# Reading a minibinder's interface with a GatB/YqeY domain

An arginine stands amid the helices of this binding site, with a methionine right beside it. The target is a GatB/YqeY domain-containing protein from a Planctomycetota bacterium, possibly just one domain of it, and the binder is a 69-residue minibinder. Every structure and binding outcome here comes from computation, and none has been measured.

Target sequence: MSVFEEIREDLKDAMRGGDTVARDALRMVLAALKNRRIETGEDLSTEEALRVISQQVKSRQDSLEQYERADREDLAAKERGEIDVLRRYLPEELSDERTREIVQENIAELGIESKRDLGRLMKAVLAEYKGRVSGKLVQQYANEILG

Starting binder: NRRRRRLLRRLIAREHAYNRRLDAYFERELDDDDDGGASPARDPPIARLYVARERTRRLMRIAVRLLAA

A model of the two together, with the target as the first chain:
Amino acid sequence: MSVFEEIREDLKDAMRGGDTVARDALRMVLAALKNRRIETGEDLSTEEALRVISQQVKSRQDSLEQYERADREDLAAKERGEIDVLRRYLPEELSDERTREIVQENIAELGIESKRDLGRLMKAVLAEYKGRVSGKLVQQYANEILG
Amino acid sequence: NRRRRRLLRRLIAREHAYNRRLDAYFERELDDDDDGGASPARDPPIARLYVARERTRRLMRIAVRLLAA
């Protein structure tokens, strides 16, 4: 079962069971997935679907930060609940140690010798590991190794 | 700040209205059991609703930030 089909079925269950937090989060993710499919004109790959879900989490994290800073606990609590629901569909992040290993391996495999090739390295790593590694952390390790 | 609080309340109400419309859309689409006859005529409206709702959320973040300043 694809992640798209899993979300569709879980939304049906949330609607039937009255789980309003899950319904609210999953409805928006499904709408985002459908919007992306309309934009591309094709069914989404698993990688594209996970990217959409990650963006939905990040958007809510941005809102959460602002709502917490403004002491709007009512708005913040909604964002936290939805983030928890959406994280269930994302792969677990790789450890910092494993991320560093991946950067080192790709530098060696691609023959990268300097920061001039940083863009090529970032493209390769993020294409394979998007959603499982932090782009900021990958760039940080690359700079440390190549620097 | 009374003007900014009024703006935020209006944005929250707008978000709720978009959420209700999106909920109605999915209630219909997901209740179409495995008959294979899902209607594609509604897909462009869902994209507009989604985009509008997301814009409202961005404005809410801005409004909240202005009230906290």

Each trial alters the best design so far and is compared with it. Changes always refer to binder residues.

## The two binder helices

Is predicted binding lower or higher after Phe26→Leu + Tyr50→Gln + Arg61→Lys? Much lower. On helix 1, Phe26 lies against the target's Leu11, Arg27, Leu30, Ala31 and Lys34, while leucine reaches only Arg27. On helix 2, Gln50 hydrogen-bonds to the target's Asn35 but gives up tyrosine's contacts with Met28, Ala32 and Gln56. Lys61 trades a hydrogen bond to the target's Ser63 for a salt bridge with Asp62. Losing both rings probably matters, though no change is isolated.

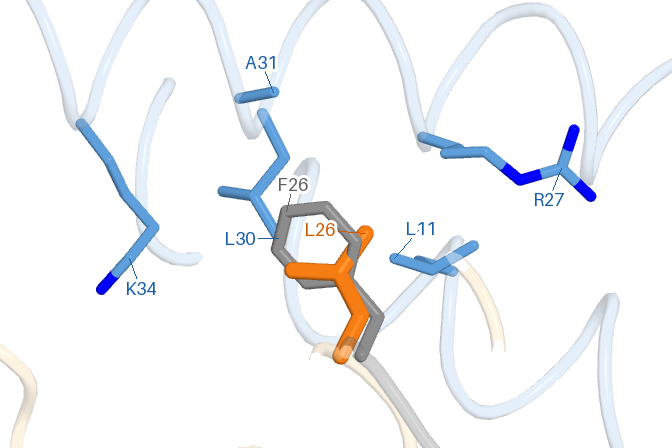
Phe26→Leu beside the target's Leu11, Arg27, Leu30, Ala31 and Lys34, with the old side chain gray, the new one orange and target residues blue. In every panel, a dashed line is a polar contact in that particular model; the description keeps to bonds found in a majority of the models.

Can you tell how modelled binding shifts, if at all, with Ile46→Leu + Arg61→Thr + Val64→Tyr? It shifts downward. Yet Leu46 settles against the target's Ala31 and Lys34, and Tyr64 extends beyond valine's partner Tyr67 to Arg72 and Leu75. Thr61 still hydrogen-bonds to the target's Ser63, touching Gln66 in place of Asp62. These contacts do not explain the decline.

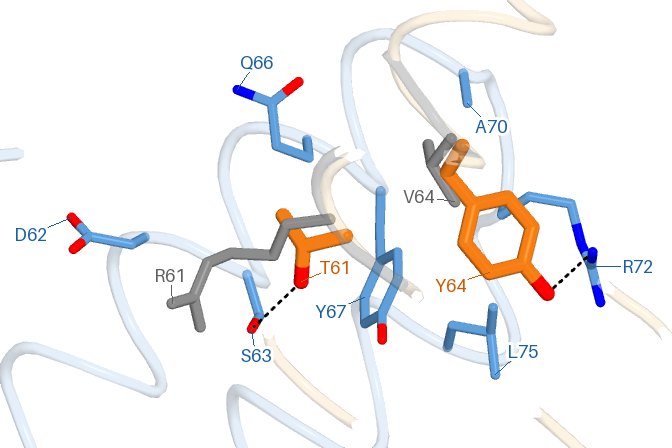
Val64→Tyr and Arg61→Thr near the target's Asp62, Ser63, Gln66, Tyr67, Arg72 and Leu75.

How does Leu30→Phe stack up against the best design so far on predicted binding? Ahead of it, so the change is carried forward. Leucine at this helix 1 position rests on the target's Arg8, Leu11 and Lys12. Phenylalanine keeps those partners and adds Met15, which the binder's Asp23 and Phe26 now touch too. Long arginine and lysine side chains have nonpolar stems, and the broader ring likely covers this greasy patch more fully.

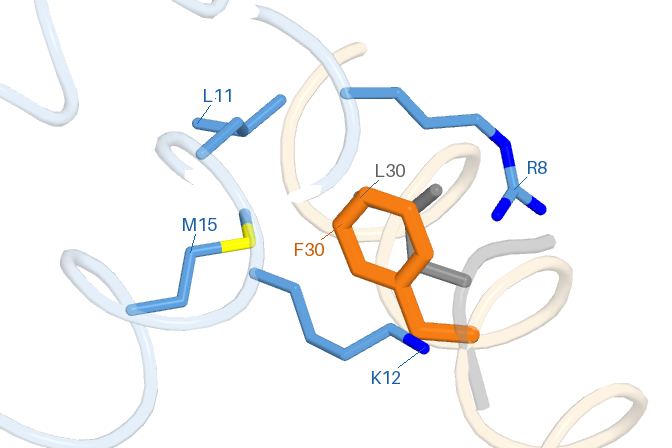
Leu30→Phe against the target's Arg8, Leu11, Lys12 and Met15.

## Around the target's Arg27, Met28 and Asn35

How would Leu22→His + Ala47→Val + Arg61→Glu alter the binder's predicted engagement with the target? It weakens engagement sharply. Leu22, on helix 1, spans the target's Arg27 and Met28, but the more polar histidine loses Met28. Val47 makes firmer contact with the target's Asn35. Glu61 keeps the hydrogen bond to the target's Ser63 but leaves Asp62, possibly repelled by its matching charge. The cause could lie in either helix.

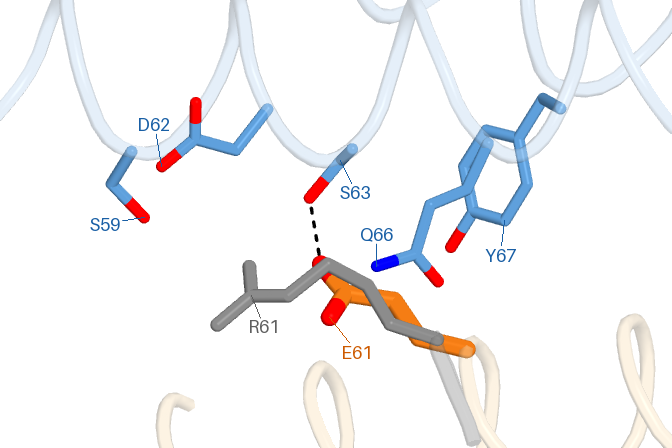
Arg61→Glu near the target's Ser59, Asp62, Ser63, Gln66 and Tyr67.

Suppose your budget covers only variants predicted to improve binding: does Val51→Arg qualify? It doesn't; predicted binding is flat, and valine stays. Val51, on helix 2, has no lasting target contact, while arginine forms a hydrogen bond to the target's Asn35. Such a bond may do little more than replace one with water.

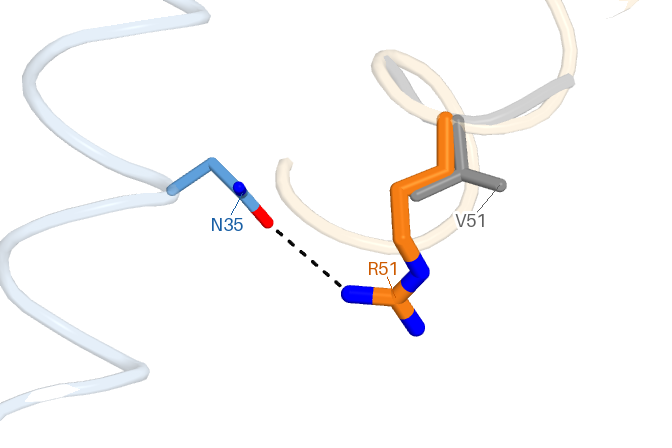
Val51→Arg beside the target's Asn35.

Does computed binding come out lower or higher after Glu29→Gln + Ala47→Thr + Arg53→Asp? Far lower. Neutral Gln29 loses glutamate's salt bridges to the target's Arg8 and Lys34, and Thr47 only grazes Asn35 and Ile38. Asp53 still touches the target's Met28 and removes a positive charge from near Arg27 and Arg60. The lost salt bridges are a plausible cause, but acid beside a methionine may also be costly.

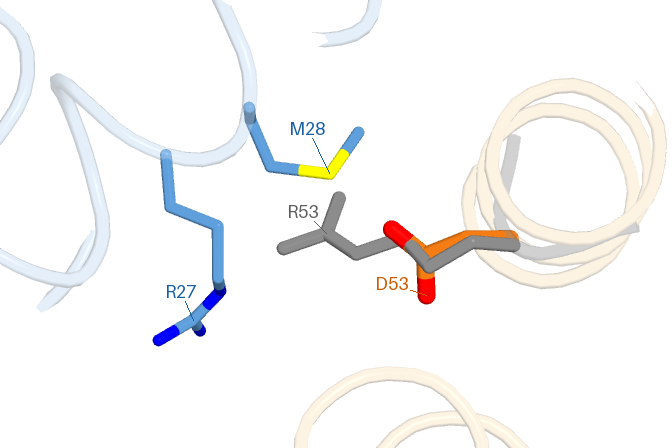
Arg53→Asp near the target's Arg27 and Met28.

Which way, if any, does Asp23→Ser move predicted binding? Downward. Asp23, on helix 1, forms salt bridges with the target's Arg23 and Arg27 and touches Met15. Serine retains only a contact with Arg27, and the binder's Asn19 and Leu22 stop resting against that arginine. The aspartate's attraction to the arginines apparently outweighs any repulsion from the target's nearby Asp24.

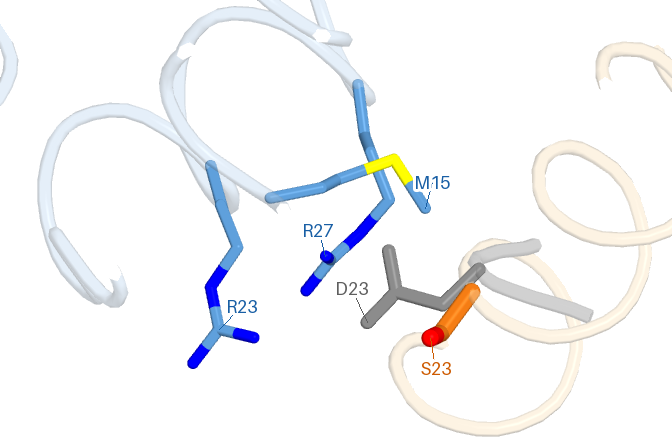
Asp23→Ser with the target's Met15, Arg23 and Arg27.

Where does Tyr50→Thr + Glu54→Leu + Arg57→Lys stand against the best design so far in modelled binding? Behind it. Threonine hydrogen-bonds to the target's Asn35 but no longer covers Met28, Ala31 and Ala32. Leu54 merely brushes the target's Met28, and Lys57 keeps the salt bridge to Glu79 while losing the hydrogen bond to Ser63. Uncovering the nonpolar surface beneath Tyr50 is a likely contributor.

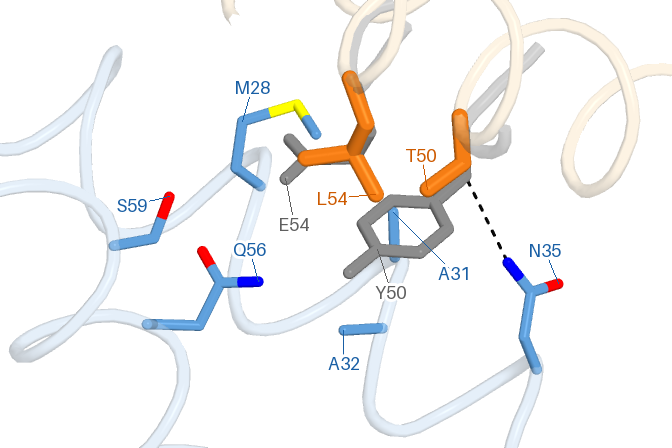
Tyr50→Thr and Glu54→Leu near the target's Met28, Ala31, Ala32, Asn35, Gln56 and Ser59.

What would Leu22→Tyr do to predicted engagement? It weakens it greatly. Tyrosine keeps leucine's contacts with the target's Arg27 and Met28 and adds Ala31, but the neighboring binder residue Asp23 no longer lies against Met15 or Arg27. The rigid ring may be too bulky here, gaining its own contact at a neighbor's expense.

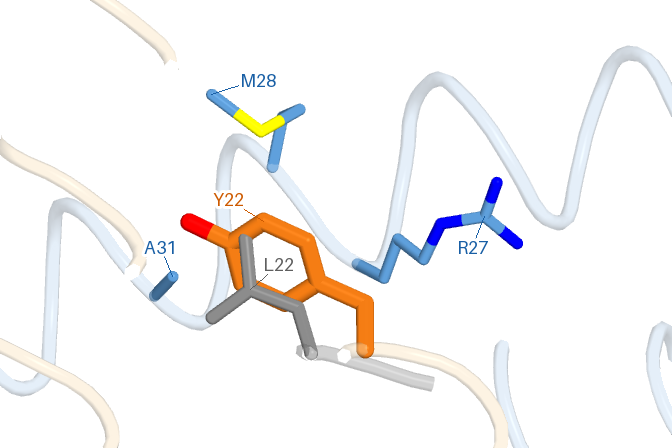
Leu22→Tyr against the target's Arg27, Met28 and Ala31.

If only predicted gains are worth paying for, does Glu27→Lys + Glu29→Val + Tyr50→Trp qualify? It doesn't; predicted binding goes down. Lys27 draws back from the target's Met15, and Val29 forfeits the salt bridges to Arg8 and Lys34. Trp50 covers the target's Met28, Ala31 and Ala32 and hydrogen-bonds to the Met28 backbone, but loses Asn35 and Gln56. Helix 1 sheds negative charge beside a positive surface, so tryptophan cannot be singled out.

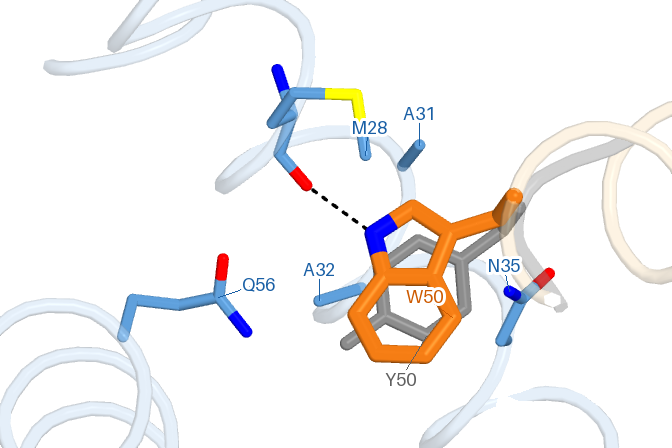
Tyr50→Trp near the target's Met28, Ala31, Ala32, Asn35 and Gln56.

## The center and edges of the site

Is predicted binding lower or higher after Val64→Ala? Neither; it is essentially the same, and valine stays. Near the end of helix 2, alanine still meets the target's Tyr67 and also touches Gln66. Valine's extra bulk seems dispensable.

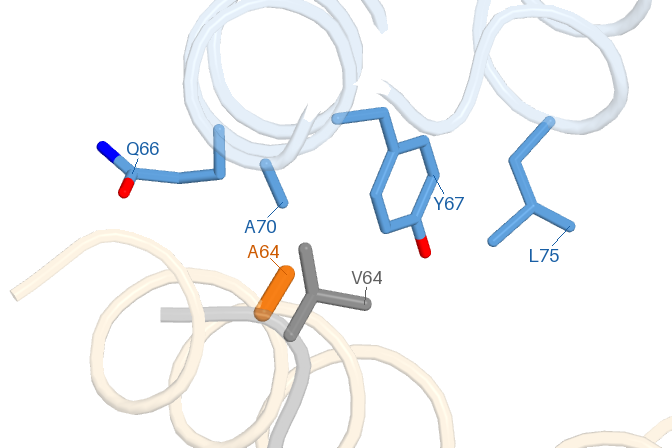
Val64→Ala near the target's Gln66, Tyr67, Ala70 and Leu75.

Can you say whether computed binding shifts with Tyr50→Phe? It doesn't appreciably, so tyrosine remains. Phenylalanine covers the target's Met28, Ala31, Ala32 and Asn35 just as tyrosine does, losing the hydrogen bond to Gln56. This suggests that the ring contributes more than the hydroxyl.

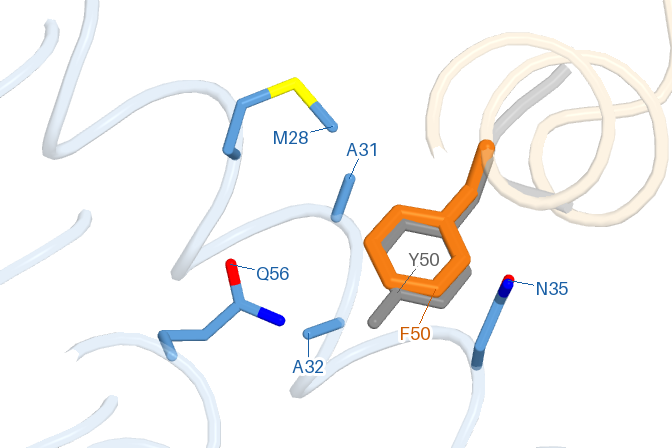
Tyr50→Phe beside the target's Met28, Ala31, Ala32, Asn35 and Gln56.

How does Glu27→Asp compare with the best design so far on predicted binding? Roughly level, and it is not adopted. The shorter acid keeps both the charge and the contact with the target's Met15, although the binder's Asp23 slips off that methionine. Length appears to matter little here.

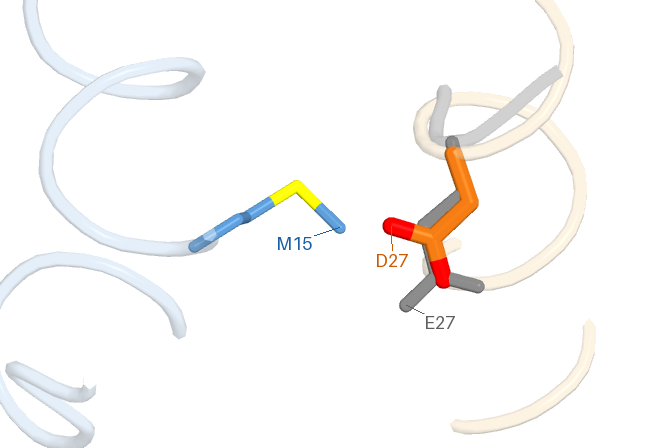
Glu27→Asp next to the target's Met15.

How would Glu15→Arg + Pro44→Arg + Arg53→Gln affect modelled engagement? It strengthens engagement, and all three changes are carried forward. Position 15 makes no steady contact before or after, and Arg44 just skims the target's Ile38. Gln53 stays on the target's Met28 without placing a positive charge near Arg27 and Arg60. The binder's loop also gains contacts, Asp34 with the target's Arg8 and Ala38 with Arg37.

Relief of repulsion may help, as may a loop rearranged by the loss of proline. Charge relief alone is no guarantee, since Asp53 also offered it and belonged to a much poorer variant.

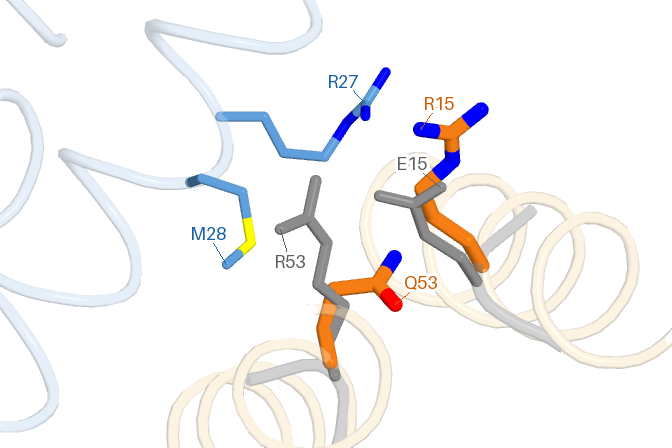
Arg53→Gln and Glu15→Arg, with the target's Arg27 and Met28.

On this updated design, would Tyr50→Phe earn a place in a budget reserved for predicted improvements? It wouldn't; predicted binding is flat. The ring again covers the target's Met28, Ala31, Ala32 and Asn35, and now touches Gln56 without hydrogen-bonding to it. Tyrosine stays, though its hydroxyl again looks optional.

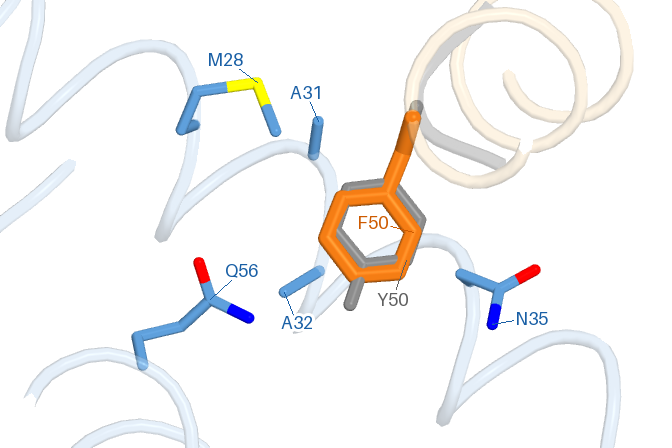
Tyr50→Phe in the updated design, with the target's Met28, Ala31, Ala32, Asn35 and Gln56.

Is expected binding lower or higher after Arg21→Gln + Val51→Arg + Leu67→Ile? Neither, and the changes are set aside. Binder positions 21 and 67 have no stable target contact in either form. Arg51 once more hydrogen-bonds to the target's Asn35, which valine only grazes, with no evident benefit.

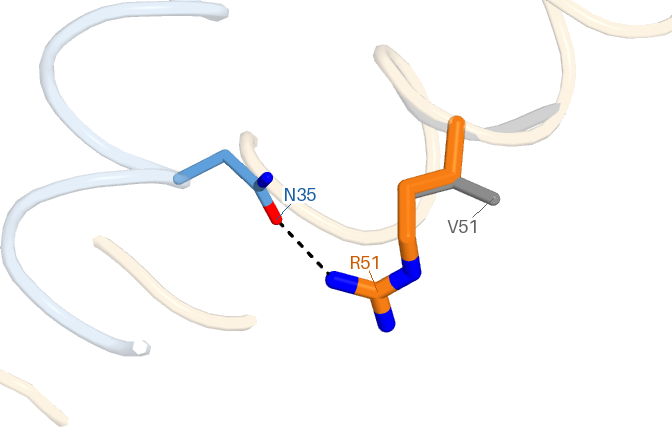
Val51→Arg in the updated design, beside the target's Asn35.

How does predicted binding shift, if at all, with Ala13→Glu + Leu22→Met + Glu27→Ala? It stays about level, so none is kept. Position 13 remains out of contact, and Ala27 largely lets go of the target's Met15. Met22 lies against the target's Arg27 and regains Met28, which leucine no longer reaches in this design. A flexible chain may fit where a ring does not, although the changes could offset one another.

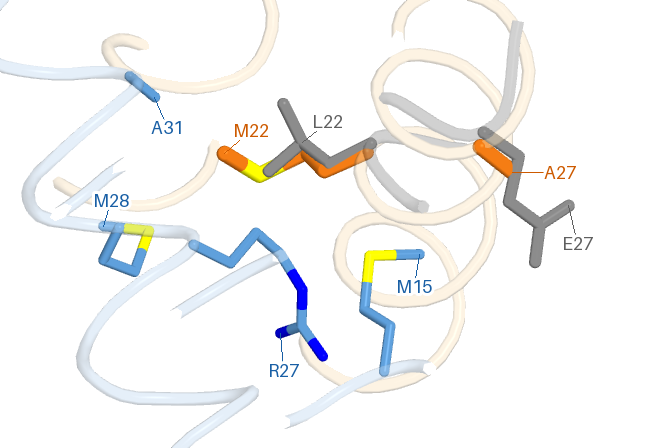
Leu22→Met and Glu27→Ala near the target's Met15, Arg27, Met28 and Ala31.

## What the target wants

The best design overall carries Glu15→Arg + Leu30→Phe + Pro44→Arg + Arg53→Gln. Its modelled interface is confident, and it is predicted to bind far better than the starting design.

Final binder: NRRRRRLLRRLIARRHAYNRRLDAYFEREFDDDDDGGASPARDRPIARLYVAQERTRRLMRIAVRLLAA

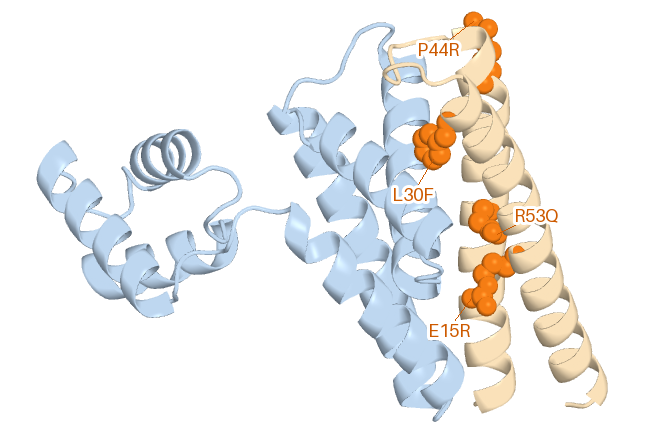
The whole final complex, with the target pale blue, the binder pale orange and side chains that differ from the start shown as orange spheres.

The predictions favor aromatic rings at binder positions 26, 30 and 50. Phe26 and Phe30 cover the area around the target's Leu11 and Met15, with Phe30 supported by a trial of its own. Tyrosine or phenylalanine serves at 50, over the target's Met28, Ala31 and Ala32.

They also favor acids facing the target's positive residues: Asp23 against Arg27 and, less certainly, Glu29 against Arg8 and Lys34. Neutral glutamine looks suitable at 53, and leucine or methionine at 22. Arg57 and Arg61 are worth retaining near the target's Ser63, though they were replaced only alongside other changes. Binder positions 27, 51 and 64 tolerate some variation.

The predictions argue against a ring at 22, stripping the charge from 23 and, more tentatively, smaller polar side chains at 50. An added contact that disturbs its neighbors can leave predicted binding much weaker.